Designing a minibinder against Acinetobacter Holliday junction resolvase RuvX

Target, RuvX: MKVIGFRSGSKSIRFAILEKNGENISLINSDKENELKIPITIKSEEDQIDWVYCEIERILRQNSNTDKIVVKMAEFTRSDTKVKRLISYFDAVILLNAKKANKEVTTKLYSQIGIKRMDVKEKSEAICGKTKQKWDEQIADAIYVAYSEF

Starting binder: QQKNESIADVFTEAGIDQDEEDASKFSFDFSKDIERQVKKISYELELDDEDEKALFTALKRRARQ

In silico complex, binder last:
Amino acid sequence: MKVIGFRSGSKSIRFAILEKNGENISLINSDKENELKIPITIKSEEDQIDWVYCEIERILRQNSNTDKIVVKMAEFTRSDTKVKRLISYFDAVILLNAKKANKEVTTKLYSQIGIKRMDVKEKSEAICGKTKQKWDEQIADAIYVAYSEF
Amino acid sequence: QQKNESIADVFTEAGIDQDEEDASKFSFDFSKDIERQVKKISYELELDDEDEKALFTALKRRARQ
């Protein structure tokens, strides 16, 4: 079983590709691309959305044997911020791409995957090790939300 | 002046790259719990753990001035 976890930020989208073979779960992209960084030259929201759409489409095409896609959503707050709005746009782009690729997709908050934010980085490292290209809290979110589907 | 400082200047000091629109929505009250305010800002602006620590350090430094 192969699962892709995504975690959108306002300036990049992190992703983790996990595969279970027998009892073993491995991080396929541990030493490969795991961040889709929006070029700083792309200024408008509509152009950022278009760029993200094309990049997510590429990731799904390159991993066409994926069984499930899961998105770790930003936690809800009362304030409306540009950061949260952009994250929501990019999450919607992921959902649309999954639909067009006929992939099962869901979204989750920390409570829905049974973990506290403060624990995610340590637990993701324990499961998969630190990733080589990008290692941060959002990569850990992408790993753990994918792990939660097994 | 000392009560409420522009969070944008603190973000610049901390090396946190945030849009000015979002930064303008926040101010910091040095008479209140620094850690609690930082955690709230971190959640609302989706700061990662490194930026949250940098923000806390910068605000603590300013509180001593």

All structures here are computer models of the binder with its target, and all outcomes are predictions drawn from them, not measurements.

1. If p.Lys25Asp and p.Tyr43Glu are made, binding to RuvX is likely to be comparable. In the binder's second helix, position 25 gives up a hydrogen bond to the backbone of target Asp80. In its third, Glu43 loses the tyrosine's contact with target Arg117 but keeps the main-chain hydrogen bond to target Lys84. Neither lost contact seems essential, and the starting design remains the baseline.

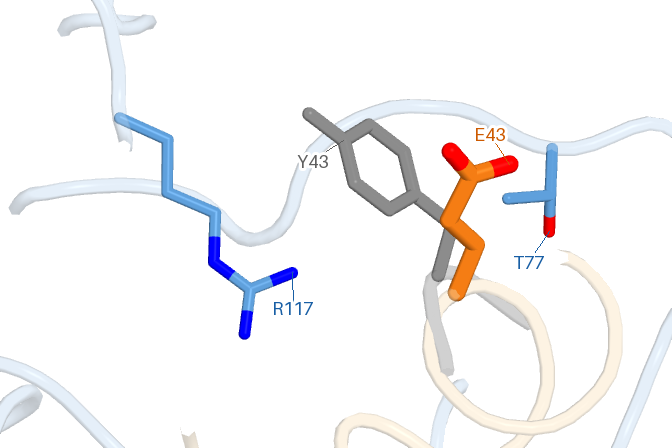
The p.Tyr43Glu site with target Thr77 and Arg117, showing the old side chain in gray, the new one in orange and target residues in blue. These views use one predicted model apiece and draw its polar contacts as dashes; the description keeps to bonds found in a majority of the models.

2. In the variant with p.Asp17Ser, p.Asp19Leu and p.Lys25Glu, the predicted interaction is weakened. The binder's loop residues Asp17 and Asp19 form salt bridges with target Lys11 and Lys82, respectively, which neither serine nor leucine can do. Losing those charge pairs is a plausible cause, but the variant cannot be placed reliably on the target, so its contacts are unknown.

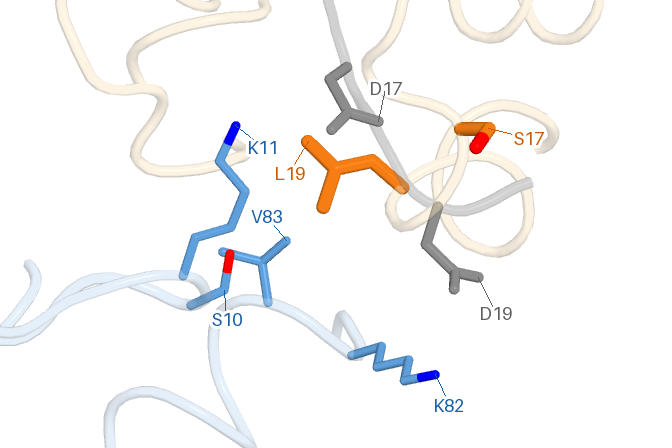
The p.Asp19Leu and p.Asp17Ser sites with target Ser10, Lys11, Lys82 and Val83.

3. Change: p.Glu46Val. Expected effect on the binder's hold: much looser. From the loop after the third helix, binder Glu46 pairs with target Arg7 and Lys84 and lies against Ala74, Val83 and Ile87. Valine is short, branched and uncharged, and no dependable binding mode emerges with it. A small hydrophobic group apparently cannot satisfy this basic site.

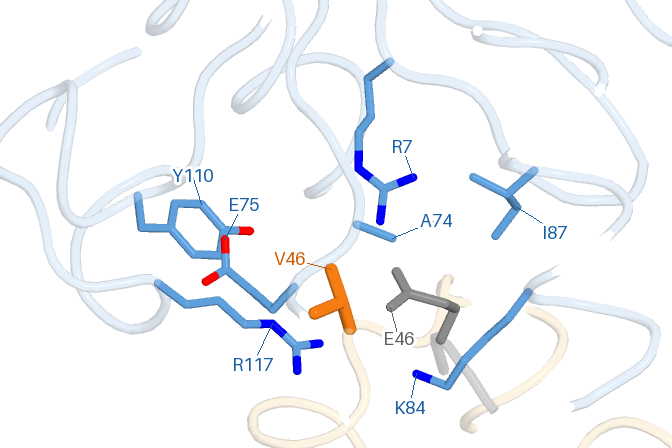
The p.Glu46Val site among target residues including Arg7, Ala74, Lys84 and Ile87.

4. If the binder receives p.Glu21Ile, p.Asp22Glu and p.Leu47Ile, it is predicted to bind far less strongly. Binder Asp22, in the second helix, nestles against target Thr81 and Lys82 and hydrogen-bonds to the backbone of Lys82 and Val83. Binder Glu21 only grazes target Lys82 and Arg85, while Leu47 bonds to target Arg117 through its main chain. The variant's placement is uncertain; Asp22 seems to have the most to lose, though this combination cannot single it out.

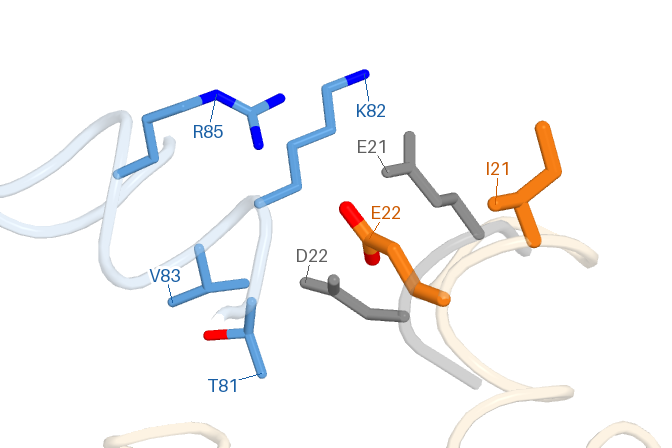
The p.Asp22Glu and p.Glu21Ile mutations overlaid on the baseline pose, with target Thr81, Lys82, Val83 and Arg85.

5. Engineered into the baseline, p.Glu46Gln loosens predicted binding. Glutamine has nearly the shape of glutamate and can still hydrogen-bond, but it cannot form the salt bridges to target Arg7 and Lys84, and the complex is poorly defined. The penalty is smaller than with valine, which suggests that shape or polarity helps here but does not replace the negative charge.

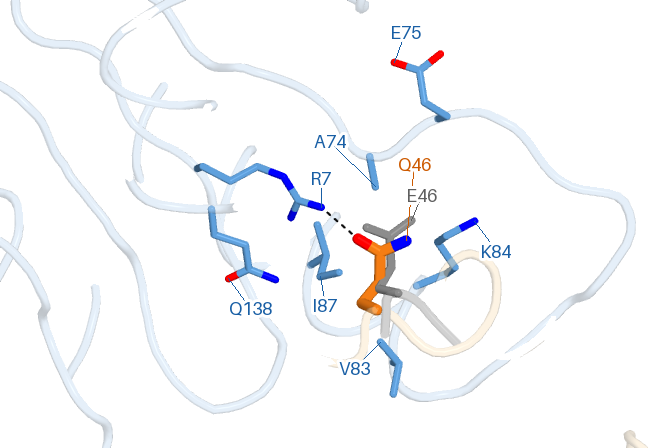
The p.Glu46Gln site among target residues including Arg7, Lys84, Ile87 and Gln138.

6. If p.Asp22Glu, p.Glu44Gln and p.Leu47Val go ahead, the baseline is expected to be the better binder by far. Glu44, in the binder's third helix, lies along target Thr77 and Ser79, with a hydrogen bond to Ser79 and another from its main chain to Thr81. The variant neutralizes it, lengthens Asp22 and puts a beta-branched residue where the binder's backbone meets target Arg117. Without a trustworthy model of the new complex, the blame cannot be divided.

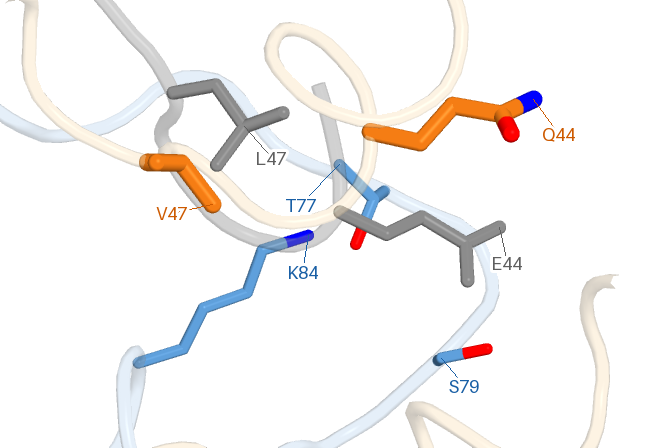
The p.Glu44Gln and p.Leu47Val sites with target Thr77, Ser79 and Lys84.

7. If p.Tyr43Met is made, binding is likely to be better. The main-chain hydrogen bond to target Lys84 stays, but where tyrosine leans on target Arg117, methionine settles against Thr77. A flexible, nonpolar side chain may fit well beside the threonine's methyl group. Glutamate here, in variant 1, also drops Arg117 but gains nothing, so the new contact is the likelier benefit. Met43 joins the baseline.

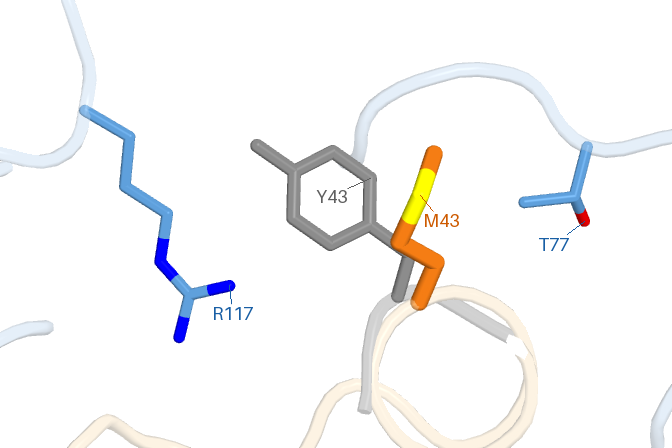
The p.Tyr43Met site with target Thr77 and Arg117.

8. In the variant with p.Phe30Tyr, p.Glu46Asp and p.Asp48Ile, the modelled interaction is strengthened. Binder Asp46 keeps the salt bridge to target Arg7 and the contact with Ile87, lets go of Ala74, Val83 and Lys84, and gains a hydrogen bond to Gln138. In the same binder loop, Ile48 removes a negative charge near target Asp136 and rests against Gln138. Position 30 has no lasting target contact either way. Reduced repulsion and a better fit at Gln138 could both contribute, and all three mutations are carried forward.

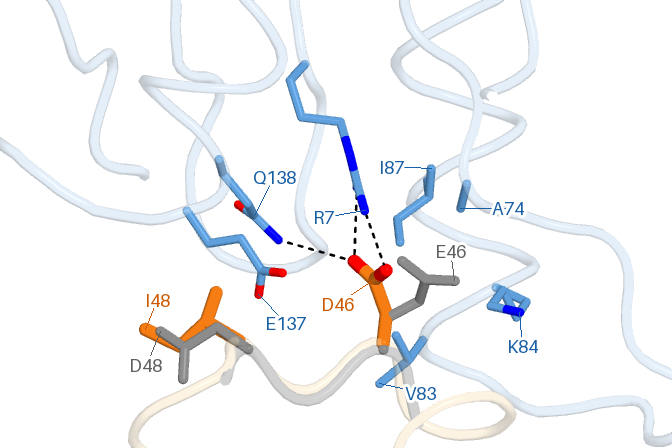
The p.Glu46Asp and p.Asp48Ile sites with target residues including Arg7, Lys84, Ile87 and Gln138.

9. Changes: p.Asp22Glu, p.Asp46Glu and p.Ile48Asp. Predicted effect on the binder's hold: much looser. Two of these undo the substitutions that engage target Gln138, returning an acid to position 48, while the third lengthens the side chain bonded to the backbone of target Lys82 and Val83. No clear binding arrangement results, and either patch could be responsible.

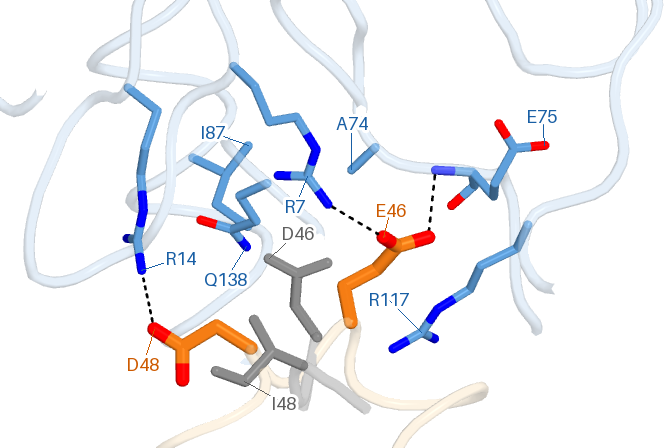
The p.Asp46Glu and p.Ile48Asp sites with target residues including Arg7, Ile87, Arg117 and Gln138.

10. If the binder takes on p.Asp19Tyr, p.Asp22Gln and p.Ile48Asp, it is expected to bind far less strongly. The first two replace acids around target Lys82 with larger, neutral groups, and the third swaps the isoleucine beside target Gln138 for a charge near acidic target residues. All three look electrostatically unfavorable, though the variant's position is too uncertain to confirm that.

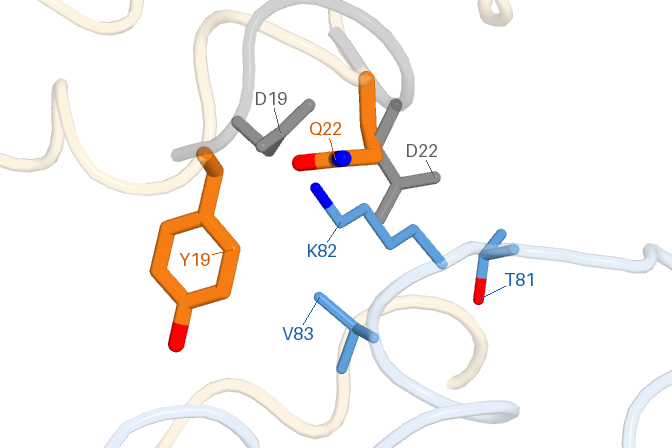
The p.Asp22Gln and p.Asp19Tyr mutations overlaid on the baseline pose, with target Thr81, Lys82 and Val83.

11. Engineered into the baseline, p.Glu21Arg, p.Asp22Thr and p.Glu52His greatly loosen computed binding. In the current baseline, binder Glu21 forms a salt bridge with target Arg85, and Glu52, in the fourth helix, forms one with target Arg117. The variant removes both acids along with Asp22, and its new arginine could repel Arg85. It finds no convincing fit, plausibly because it no longer complements this basic surface.

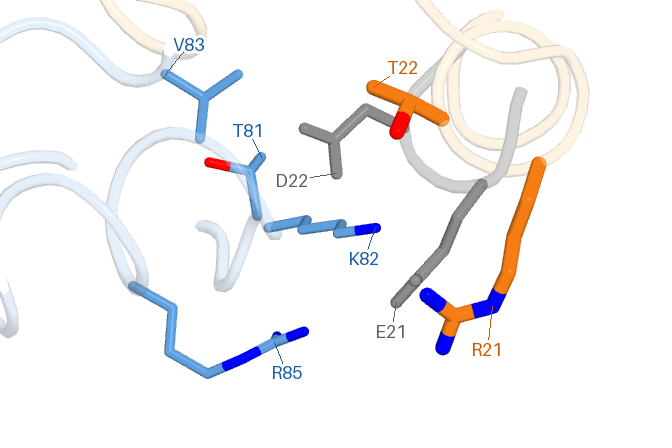
The p.Asp22Thr and p.Glu21Arg mutations overlaid on the baseline pose, with target Thr81, Lys82, Val83 and Arg85.

12. If p.Thr12Ala and p.Gln18Ile go ahead, the baseline is predicted to be outperformed. Position 12, in the binder's first helix, has no persistent target contact before or after, and loop position 18 merely loses a glancing touch with target Val83. The gain appears next door, where binder Asp17 now sits snugly against target Lys11. The effect may be indirect, through the shape of the helix and loop, but the mutated residues' own contacts do not explain it. Both mutations enter the baseline.

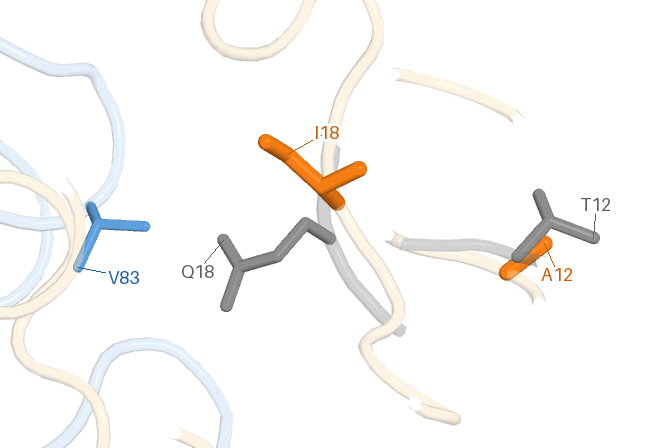
The p.Gln18Ile and p.Thr12Ala sites with target Val83.

13. If p.Ser6Asn and p.Ile7Ala are made, binding is likely to be comparable. Both sit in the binder's first helix, and neither the old nor the new side chains engage RuvX consistently. Binder Leu45 makes fuller contact with target Thr81, to no evident advantage, so the baseline stays.

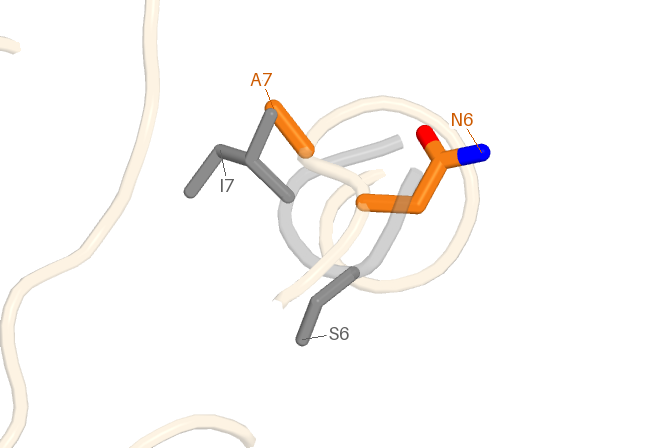
The p.Ser6Asn and p.Ile7Ala sites, with no target residue close enough to draw.

14. In the variant with p.Phe26His, p.Asp49Tyr and p.Glu52Leu, the predicted interaction is greatly weakened. Binder Phe26 only brushes target Thr81, but the two fourth-helix acids do more. Asp49 pairs with target Lys121 and, despite the like charge, lies against target Glu137 and bonds to it through the main chain; Glu52 pairs with target Arg117. Losing these salt bridges is the likeliest explanation, although the new complex is too ill-defined to inspect.

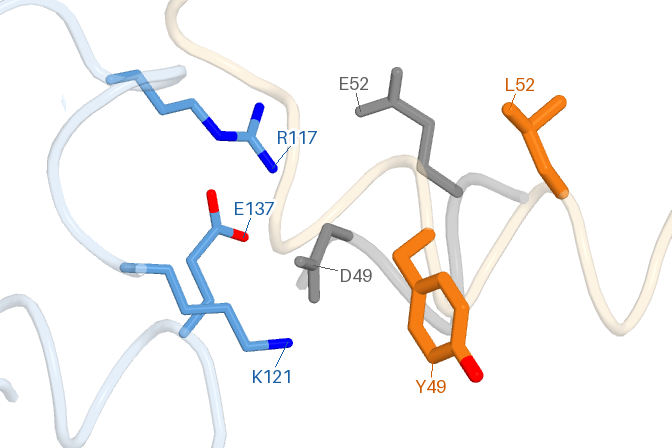
The p.Asp49Tyr and p.Glu52Leu mutations overlaid on the baseline pose, with target Arg117, Lys121 and Glu137.

15. Changes: p.Phe11Ile and p.Phe56Tyr. Expected effect on the binder's hold: neither tighter nor looser. These positions, in the first and fourth helices, stay out of the interface, but contacts shuffle elsewhere. Binder Asp19 gains a salt bridge to target Lys11 and loses its close fit with Lys82, and binder Glu21 loses its bridge to target Arg85. Binder Phe26 meets target Thr81, and Glu44 adds a hydrogen bond to target Thr77. The gains and losses may cancel, and neither mutation is kept.

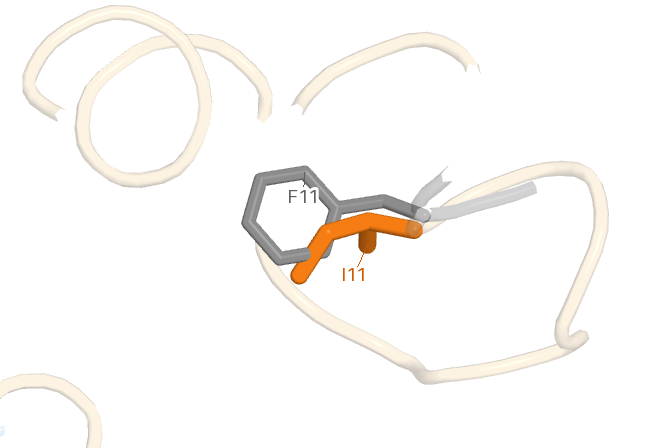
The p.Phe11Ile site, with no target residue near enough to show.

16. If the binder carries p.Ile7Ala alone, it is predicted to bind about as strongly. Neither isoleucine nor alanine holds a target contact here. As in variant 13, bulk at this first-helix position seems to matter little, and the baseline is unchanged.

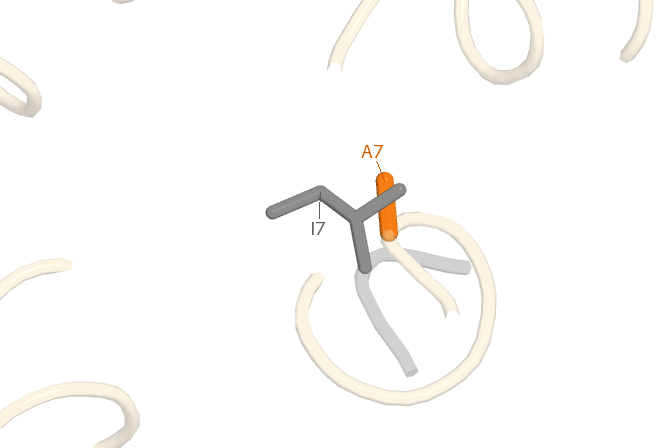
The p.Ile7Ala site, with no target residue within drawing range.

17. Engineered into the baseline, p.Leu45Tyr loosens modelled binding. At the end of the binder's third helix, leucine only skims target Thr81 and Val83, whereas tyrosine presses against Thr81. The contacts alone therefore do not explain the loss. The larger, more polar ring may be awkward to accommodate, and Leu45 stays.

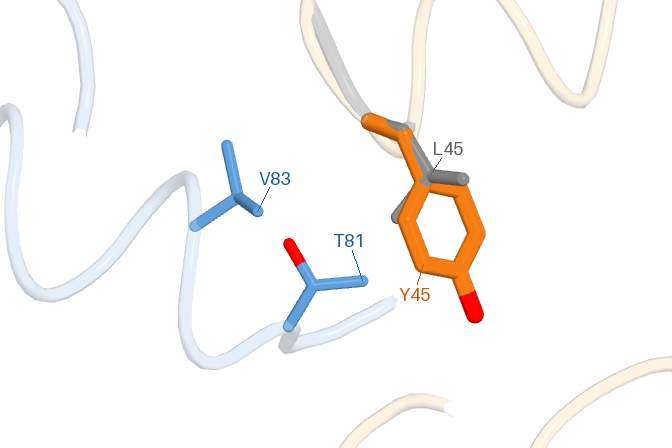
The p.Leu45Tyr site with target Thr81 and Val83.

18. If p.Asp22Glu goes ahead by itself, the baseline is expected to be much the better binder. Glu22 still hydrogen-bonds to the backbone of target Lys82, but loses the bond to Val83 and the close fit against Thr81 and Lys82. Its neighbors suffer too: binder Asp19 no longer lies against target Lys82, Glu21 loses target Arg85, and Lys25 loses target Asp80. Lys82 and Val83 begin a target helix, where exposed backbone NH groups welcome a carboxylate, and aspartate probably has just the reach to cap it. This one added methylene could be enough to account for variants 4, 6 and 9.

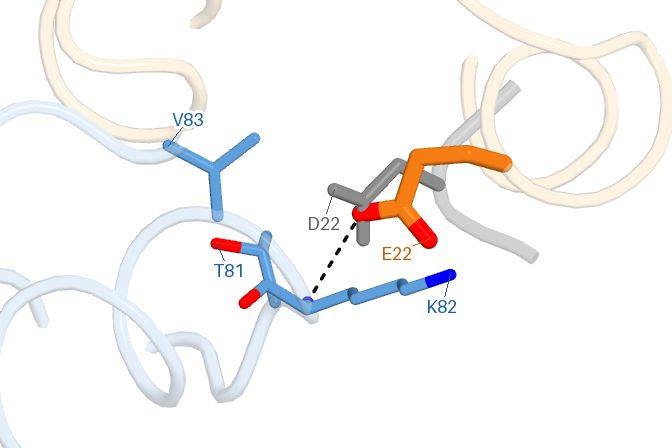
The p.Asp22Glu site with target Thr81, Lys82 and Val83.

19. If p.Asp19Asn and p.Leu47Ala are made, binding is likely to be far poorer. Binder Asn19 loses the salt bridge to target Lys82 and hardly reaches that residue. Ala47 keeps the main-chain bond to target Arg117, but the binder shifts on the target. The missing charge, a loop less well supported without leucine, or both may be responsible. Neither mutation is kept.

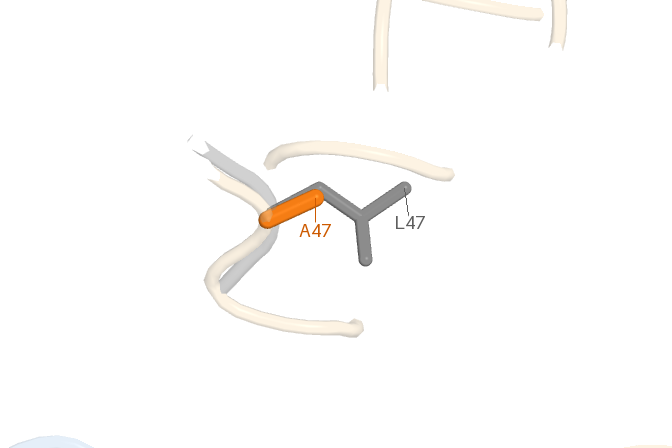
The p.Leu47Ala site, with no target residue close enough to draw.

The best design overall is variant 12, which is predicted to bind far better than the start. It carries p.Thr12Ala, p.Gln18Ile, p.Phe30Tyr, p.Tyr43Met, p.Glu46Asp and p.Asp48Ile.

Final binder: QQKNESIADVFAEAGIDIDEEDASKFSFDYSKDIERQVKKISMELDLIDEDEKALFTALKRRARQ

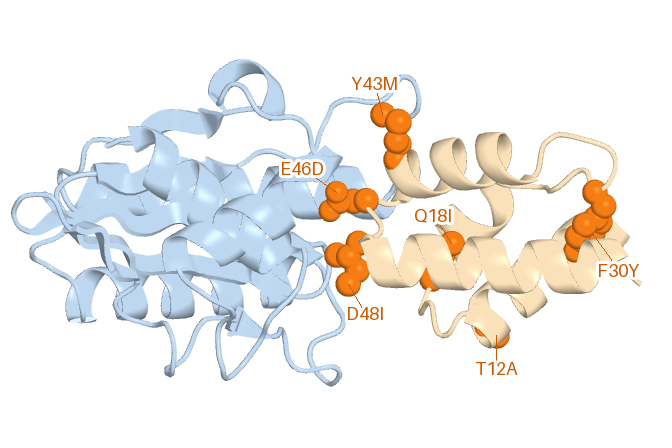
The whole final complex, with the target in pale blue, the binder in pale orange and side chains that differ from the start as orange spheres.

For this face of RuvX, the predictions favor a binder with precisely placed acids. The clearest cases are aspartate at position 22, where even glutamate is a poor substitute against the backbone of target Lys82 and Val83, and a negative charge at position 46, facing target Arg7. Around them, binder Asp17, Asp19 and Glu21 pair with target Lys11, Lys82 and Arg85, binder Asp49 and Glu50 with target Lys121, and binder Glu52 with target Arg117. These supporting acids look worth keeping, though none is tested alone.

Between the charges, the predictions favor methionine at 43 against target Thr77 and, on the evidence of combined mutations, a nonpolar isoleucine at 48 against target Gln138. The best model also retains Glu44's hydrogen bond to target Ser79 and main-chain bonds from binder positions 43, 44, 47 and 49. The changes to avoid are lengthening Asp22, neutralizing position 46, putting tyrosine at 45, stripping several interface acids at once and, probably, placing an acid at 48 near target Asp136.